Substitutions in an antibody Fv against a Streptomyces CdiI domain protein

A phenylalanine on one strand of the target, ringed by antibody side chains, was the landmark of this site. The target was a CdiI C-terminal domain-containing protein from Streptomyces, and the binder was an antibody Fv. Every structure and outcome here was computed, and none was measured.

Target sequence: MDLSFWTLAYYSRSWERALRELEASENSTSCLISSITDPETANFIFCWPIYREGEAVHVQNSIIFLDGLEEEFNPQEPWRYVEARSLVDEDGNQISEWSTTISEVRRFRESIGGQ

Starting Fv: VH: QVQLQQSGPRLVRPSQTLSLTCAISGDSITKRHVIWNWIRQSPSRGLEWLGYTVLNGRWLNDYAVSVKSRITVNPDTSRNQFTLQLNSVTPEDTALYYCARFRPTQSFEYWGQGTLVTVSS VL: QSALTQPASVSGSPGQSITISCTGTSSDIGMFQLVSWYQQHPDKAPKVLLYYVNVRASGVSSRFSGSKSGNTASLTISGLQAEDQADYHCSSYAGNNTWVFGGGTKLTVL

The two are predicted to dock like this:
Amino acid sequence: MDLSFWTLAYYSRSWERALRELEASENSTSCLISSITDPETANFIFCWPIYREGEAVHVQNSIIFLDGLEEEFNPQEPWRYVEARSLVDEDGNQISEWSTTISEVRRFRESIGGQ
Amino acid sequence: QVQLQQSGPRLVRPSQTLSLTCAISGDSITKRHVIWNWIRQSPSRGLEWLGYTVLNGRWLNDYAVSVKSRITVNPDTSRNQFTLQLNSVTPEDTALYYCARFRPTQSFEYWGQGTLVTVSS
Amino acid sequence: QSALTQPASVSGSPGQSITISCTGTSSDIGMFQLVSWYQQHPDKAPKVLLYYVNVRASGVSSRFSGSKSGNTASLTISGLQAEDQADYHCSSYAGNNTWVFGGGTKLTVL
């Protein structure tokens, strides 16, 4: 986490909001901002796209490029910038991901958001 | 399959401009979600990231603070290549220069072969 | 001098495990999960081994693993082989779209 722009509390609130998006349906997508600097001056930020497929939840590593967006960057809804899940990149290399369950995600969300 | 081929002079005099070219094959310089970088290596400082160019709506740059006043990285889309220009060089700029492609999913995954540039009178 | 501190050299025998450390600060390694490791044989460009602390790049042997604790990242090579003799470099994201590297570690396989 980069703390030069967001506080730890700001990351926690943002993550809690983003994880709640996964409850909208059994096939849903969200995104956690893992590192953000001032969007007015940064070219990109780091994120974790999150893909739900039933009970399974898959997490990848990515960036959001901040210039060239059709609308002003909205850090409150980072899932808007996430591409569809892929297991291979454009060169045919495997994209690394971690898997967990929606139950584990709920437990984590409650640990950061309910307090 | 992706290859980065470097070219440029190997000897540069102090106060002149160091210019290097990185030609890309097996890929396009306009590929989405990739960042085109220059990194150098010297015995005294090891590897040192210098800066990048990237296409995201338009061409963007960031540069290391240590060289920011002297460096320019430019794309050349018609030749599928990008260049490094480092102005006002001193012997401290003697190093092995690499170009490298960065992706969020693979980090600095492809490197050029390296160009040893000596700065001396 | 490099922003990240690595030992200048380490050595091991074939079949053994070795660990190379990379120490930064709370503003780089301590702040981010964005540590990478590179192998460099003589007269060759660096080759990425690991990124995001512990994720192996495509085609990299499971003998290579990574970890991080506080401001220190570690590369572990198990089942040491002769071809592992090389220089090893760590790097970390340093904020503001910048990267820093360690000074490098020469691994000798005896």

Binder residues carry HC or LC for the heavy or light chain, and unprefixed residues belong to the target. Numbering is sequential along each chain.

That phenylalanine, F65, formed an aromatic surface with F44 and F46, bordered by the loop residues N43 and D67. An acidic loop carrying D89, E90 and D91 faced HC K31, HC R101 and HC R103, while the target's N-terminus met CDR-L1. Each mutant was compared with its parent, the best design up to that point.

The mutant HC N56Q with HC R58Q was predicted to bind on par with the parent. In CDR-H2, HC Q56 still lay against F65 but exchanged a hydrogen bond to the D67 backbone for packing on that residue. HC Q58 replaced a salt bridge to D67 with a hydrogen bond, suggesting that a neutral partner sufficed there. Neither substitution was kept.

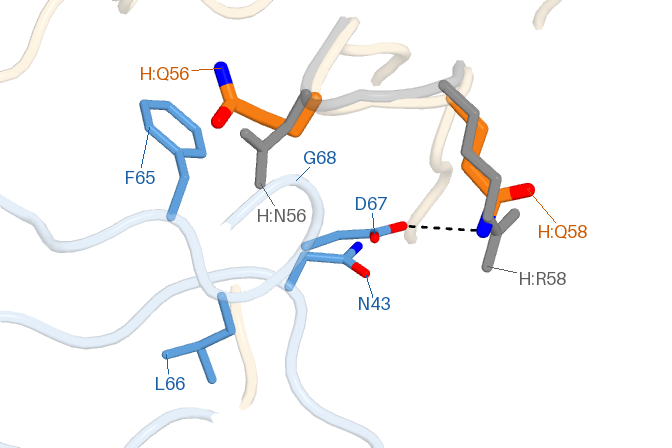
HC N56Q and HC R58Q near F65 and D67, with old side chains gray, new ones orange and target residues blue. These views use one predicted model apiece and draw its polar contacts as dashes; the description keeps to bonds found in a majority of the models.

With HC G57S, predicted binding improved. The CDR-H2 glycine had only grazed G68, whereas serine rested against D67, hydrogen-bonded to it through both backbone and side chain, and bonded to the G68 backbone. Neighbouring residues also gained hydrogen bonds to D67. This network apparently outweighed the loss of salt bridges from HC R58 to D67 and HC K31 to E90. The mutant became the parent.

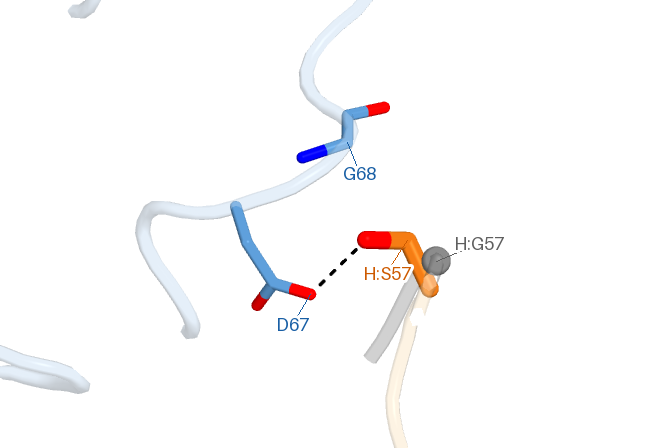
HC G57S beside target D67 and G68.

Through HC L60Y and LC Y93M, computed affinity fell sharply. The CDR-H2 leucine had touched N43, F65 and D67; tyrosine gained a hydrogen bond to D67 but left F65, and HC S57 and HC R58 lost contacts with D67. In CDR-L3, methionine still met F46. A crowded CDR-H2 or the loss of an aromatic partner for F46 could have been responsible, and both substitutions were dropped.

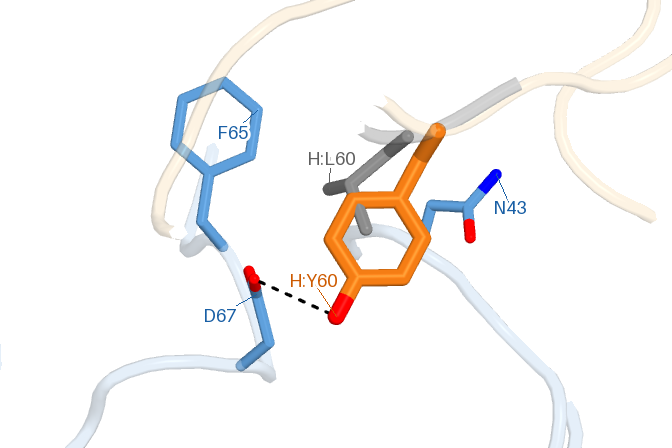
HC L60Y among target N43, F65 and D67.

LC N97D was modelled as binding about as tightly as the parent. This CDR-L3 residue gave up its hydrogen bond to the F44 backbone, kept the one to the N43 backbone, and extended its packing from F44 to A42 and N43. Gains and losses seemed to cancel, and the parent stayed.

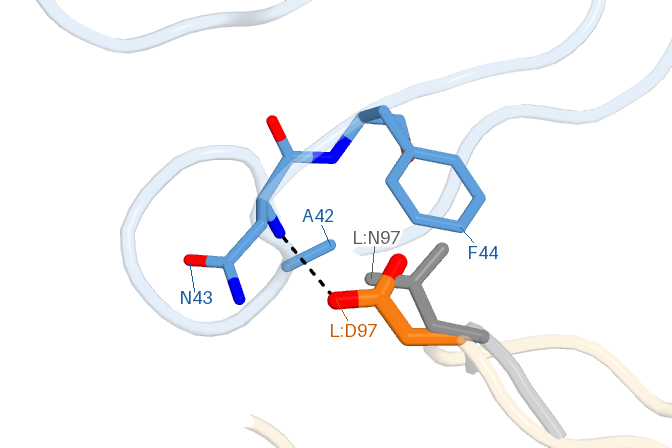
LC N97D beside target A42, N43 and F44.

For LC L34Y, predicted binding held. Tyrosine preserved this CDR-L1 position's contact with F46 and added a hydrogen bond to S34, but HC F102 lost touch with F46, perhaps offsetting the gain. Leucine was retained.

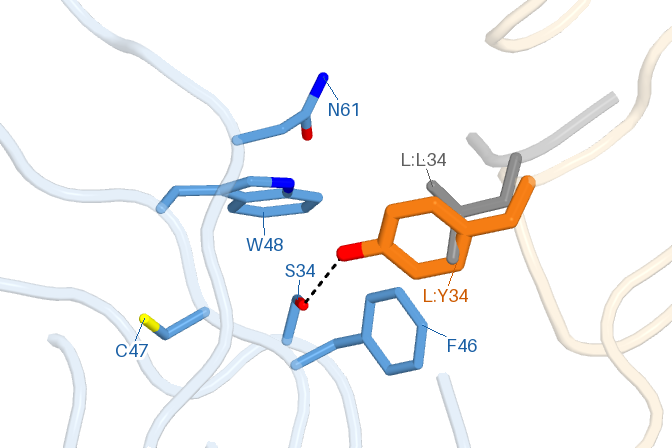
LC L34Y with target S34, F46 and W48.

When the binder was modified by HC K31H and LC Y52N, its expected affinity held steady. In CDR-H1, histidine traded a salt bridge with D91 for a hydrogen bond to E90. In CDR-L2, asparagine hydrogen-bonded to N61, where tyrosine had packed, and touched W98. These looked like even exchanges, and neither was carried forward.

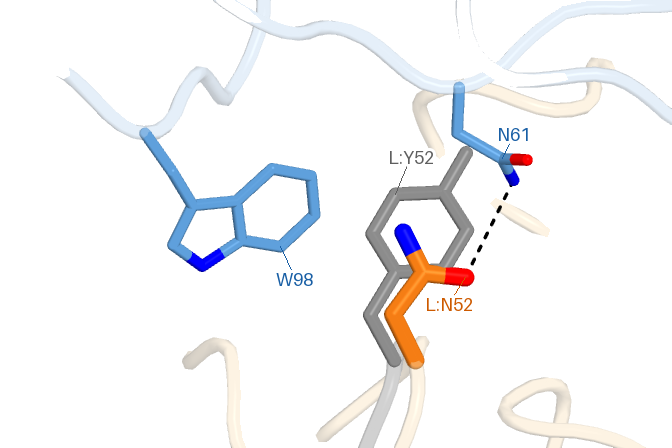
LC Y52N near target N61 and W98.

The mutant HC H33Y with HC L60I was predicted to bind more loosely than the parent and was set aside. The CDR-H1 tyrosine stayed on F65 and added a hydrogen bond to E83, while isoleucine touched the same residues as leucine. Apart from a lost hydrogen bond between LC Y51 and S96, the contacts offered little explanation.

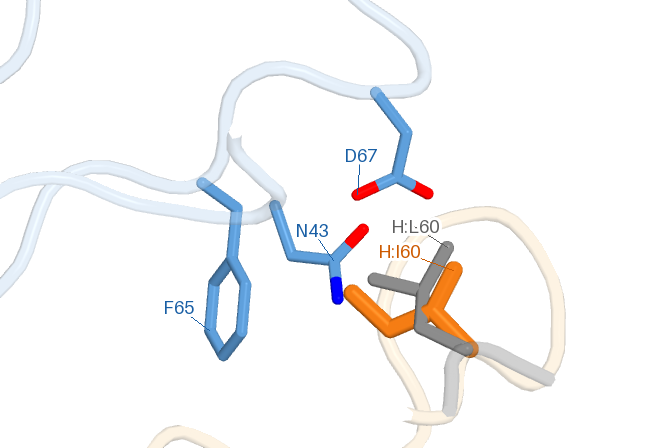
HC L60I among target N43, F65 and D67.

LC M31F left computed binding about the same. The CDR-L1 methionine had made a backbone hydrogen bond with M1 and lain along M1, D2 and L3. Phenylalanine lost that bond and the D2 contact but reached L8 and Y11, so new hydrophobic packing may have repaid the loss. The parent was unchanged.

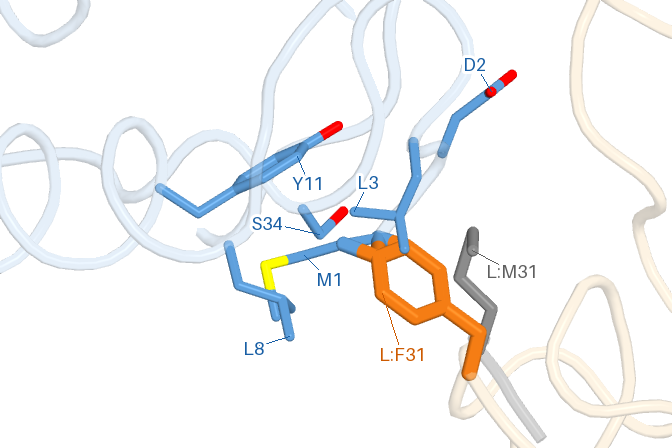
LC M31F with target M1, L3, L8 and Y11.

Through HC I35F and LC M31W, predicted affinity rose. In CDR-H1, isoleucine had touched only F44 in the parent, whereas phenylalanine spanned F44, I63 and F65. Tryptophan gave up the backbone bond with M1 but packed against M1 and W15 and hydrogen-bonded to the S34 backbone. Larger aromatic side chains plausibly covered these hydrophobic surfaces better, although neither substitution was tested alone. Both entered the parent.

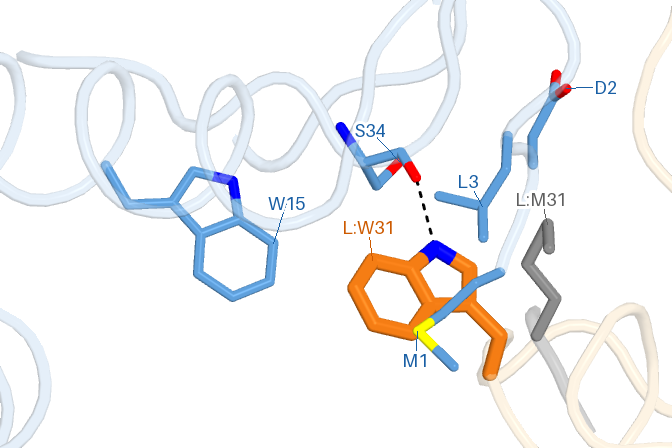
LC M31W with target M1, W15 and S34.

HC E109Q with LC N97D gave a binder modelled as tighter than the parent. In CDR-H3, glutamate had sat close to the likewise negative D91; neutral glutamine removed that pairing and merely brushed N93. LC D97 again spread over A42, N43 and F44, now also bonding to the N43 side chain. Since LC N97D alone had made little difference, relief of repulsion was the likelier cause, though the parent had changed in between. Both were carried forward.

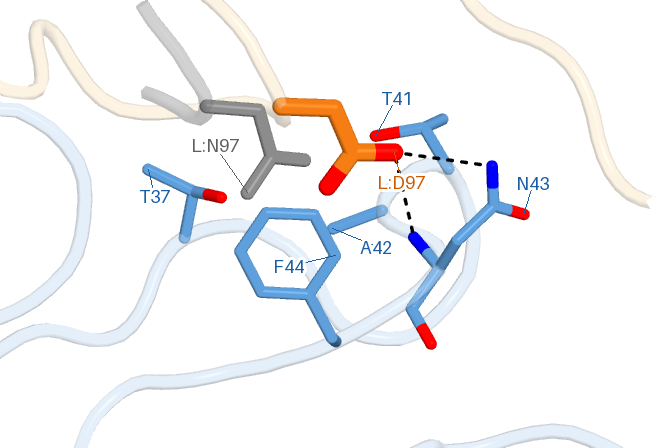
LC N97D with target T41, A42, N43 and F44.

With LC F32R, predicted binding was maintained. The CDR-L1 phenylalanine had leaned on M1 and D2, whereas arginine left M1, formed a salt bridge with D2 and hydrogen-bonded to S35. The cost of drawing charged groups out of water may have absorbed the benefit. Phenylalanine stayed.

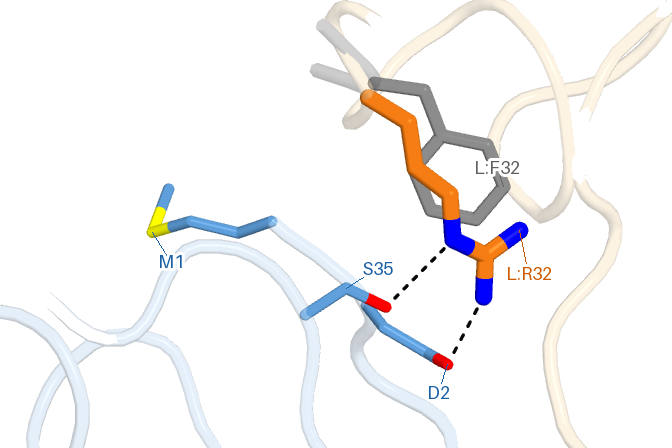
LC F32R near target M1, D2 and S35.

Modified by HC R32G and HC L60I, the binder declined in computed affinity. HC position 32 only skimmed E90 before and after, and isoleucine again kept leucine's partners, although LC N96 lost a hydrogen bond to T41. The contacts left the cause unclear: glycine may have loosened CDR-H1, or isoleucine's branching near the backbone may have fitted poorly. Neither was kept.

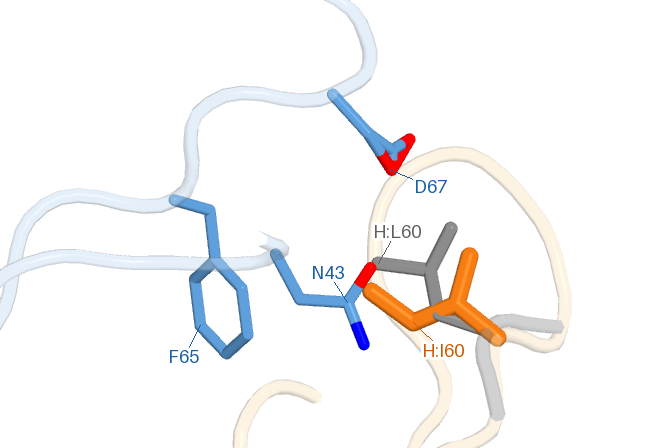
HC L60I against target N43, F65 and D67.

The mutant HC V54F with HC L60V was expected to bind less tightly than the parent. In CDR-H2, HC F54 added N43 to its contact with F65, but the shorter HC V60 no longer reached F65. Contacts from LC Q33 to W48 and from LC N96 to T37 and T41 also disappeared, hinting at a shifted fit. The pair was discarded.

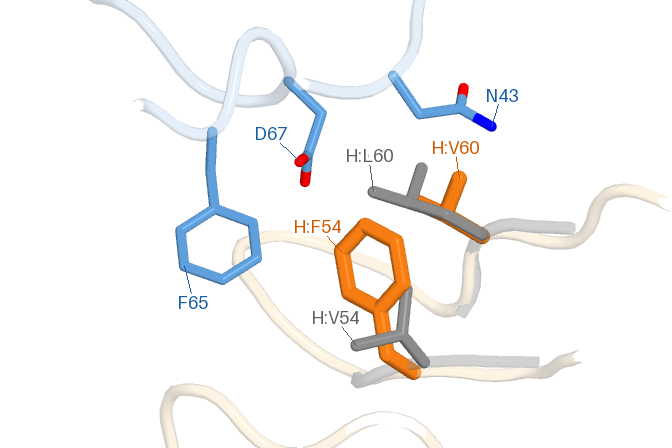
HC L60V and HC V54F with target N43, F65 and D67.

For HC V54P with HC T105Q, predicted binding worsened. Proline still touched F65, though it may have strained CDR-H2. In CDR-H3, threonine had packed against D89 and hydrogen-bonded to it; the longer glutamine stayed on I95 but bonded to the N61 backbone instead, possibly weakening the hold on the acidic loop. The parent stood.

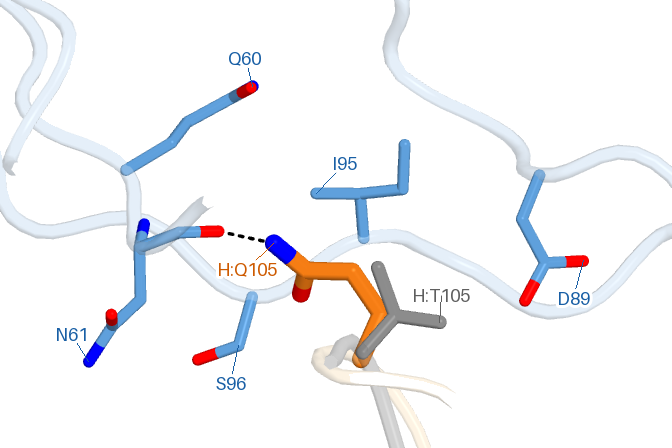
HC T105Q with target N61, D89 and I95.

Through LC W31G and LC V55Q, modelled affinity fell. Glycine restored the backbone hydrogen bond with M1 but removed the ring that, in this parent, covered M1 and L8. In CDR-L2, glutamine kept the contact with S96 and added a hydrogen bond to it. Lost tryptophan packing seemed the likelier cause, and neither substitution was adopted.

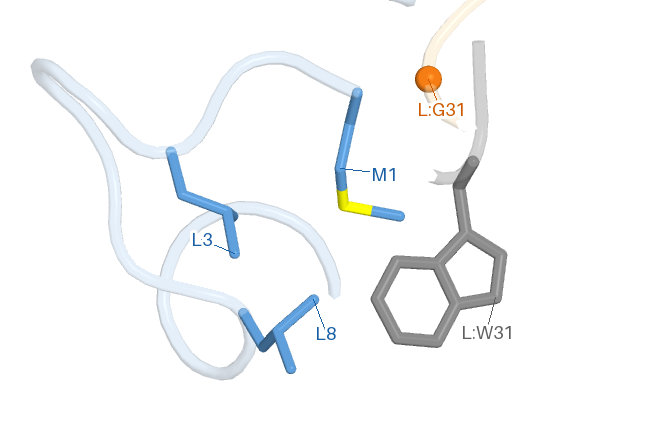
LC W31G near target M1, L3 and L8.

The best design carried HC I35F, HC G57S, HC E109Q, LC M31W and LC N97D. It was predicted to bind far better than the starting Fv, and its interface was modelled with confidence.

Final Fv: VH: QVQLQQSGPRLVRPSQTLSLTCAISGDSITKRHVFWNWIRQSPSRGLEWLGYTVLNSRWLNDYAVSVKSRITVNPDTSRNQFTLQLNSVTPEDTALYYCARFRPTQSFQYWGQGTLVTVSS VL: QSALTQPASVSGSPGQSITISCTGTSSDIGWFQLVSWYQQHPDKAPKVLLYYVNVRASGVSSRFSGSKSGNTASLTISGLQAEDQADYHCSSYAGNDTWVFGGGTKLTVL

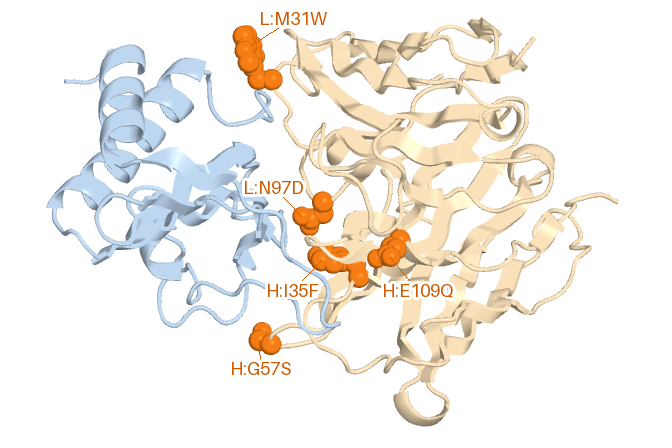
The final complex, with the target pale blue, the binder pale orange and side chains that differ from the start as orange spheres.

The predictions favored broad hydrophobic cover of F44, F46, I63 and F65, supplied by phenylalanine at HC 35, valine at HC 54, leucine at HC 60 and tyrosine at LC 93. They also favored tryptophan at LC 31 against the target's N-terminus, although its gain was seen only together with HC F35. Along the polar border, serine at HC 57 suited D67 and G68, the only improvement traced to a single substitution, while LC 97 accepted asparagine or aspartate beside N43. The acidic loop from D89 to D91 was best matched by the retained arginines at HC 101 and HC 103, threonine at HC 105 and a neutral side chain at HC 109.

The predictions argued against placing negative charge beside D91, stripping LC 31 to glycine, or replacing HC L60 or HC V54, with the caution that each of these lessons came from paired substitutions. An added hydrogen bond or salt bridge at LC 32 or LC 34 brought no predicted gain, probably because existing packing was given up in exchange.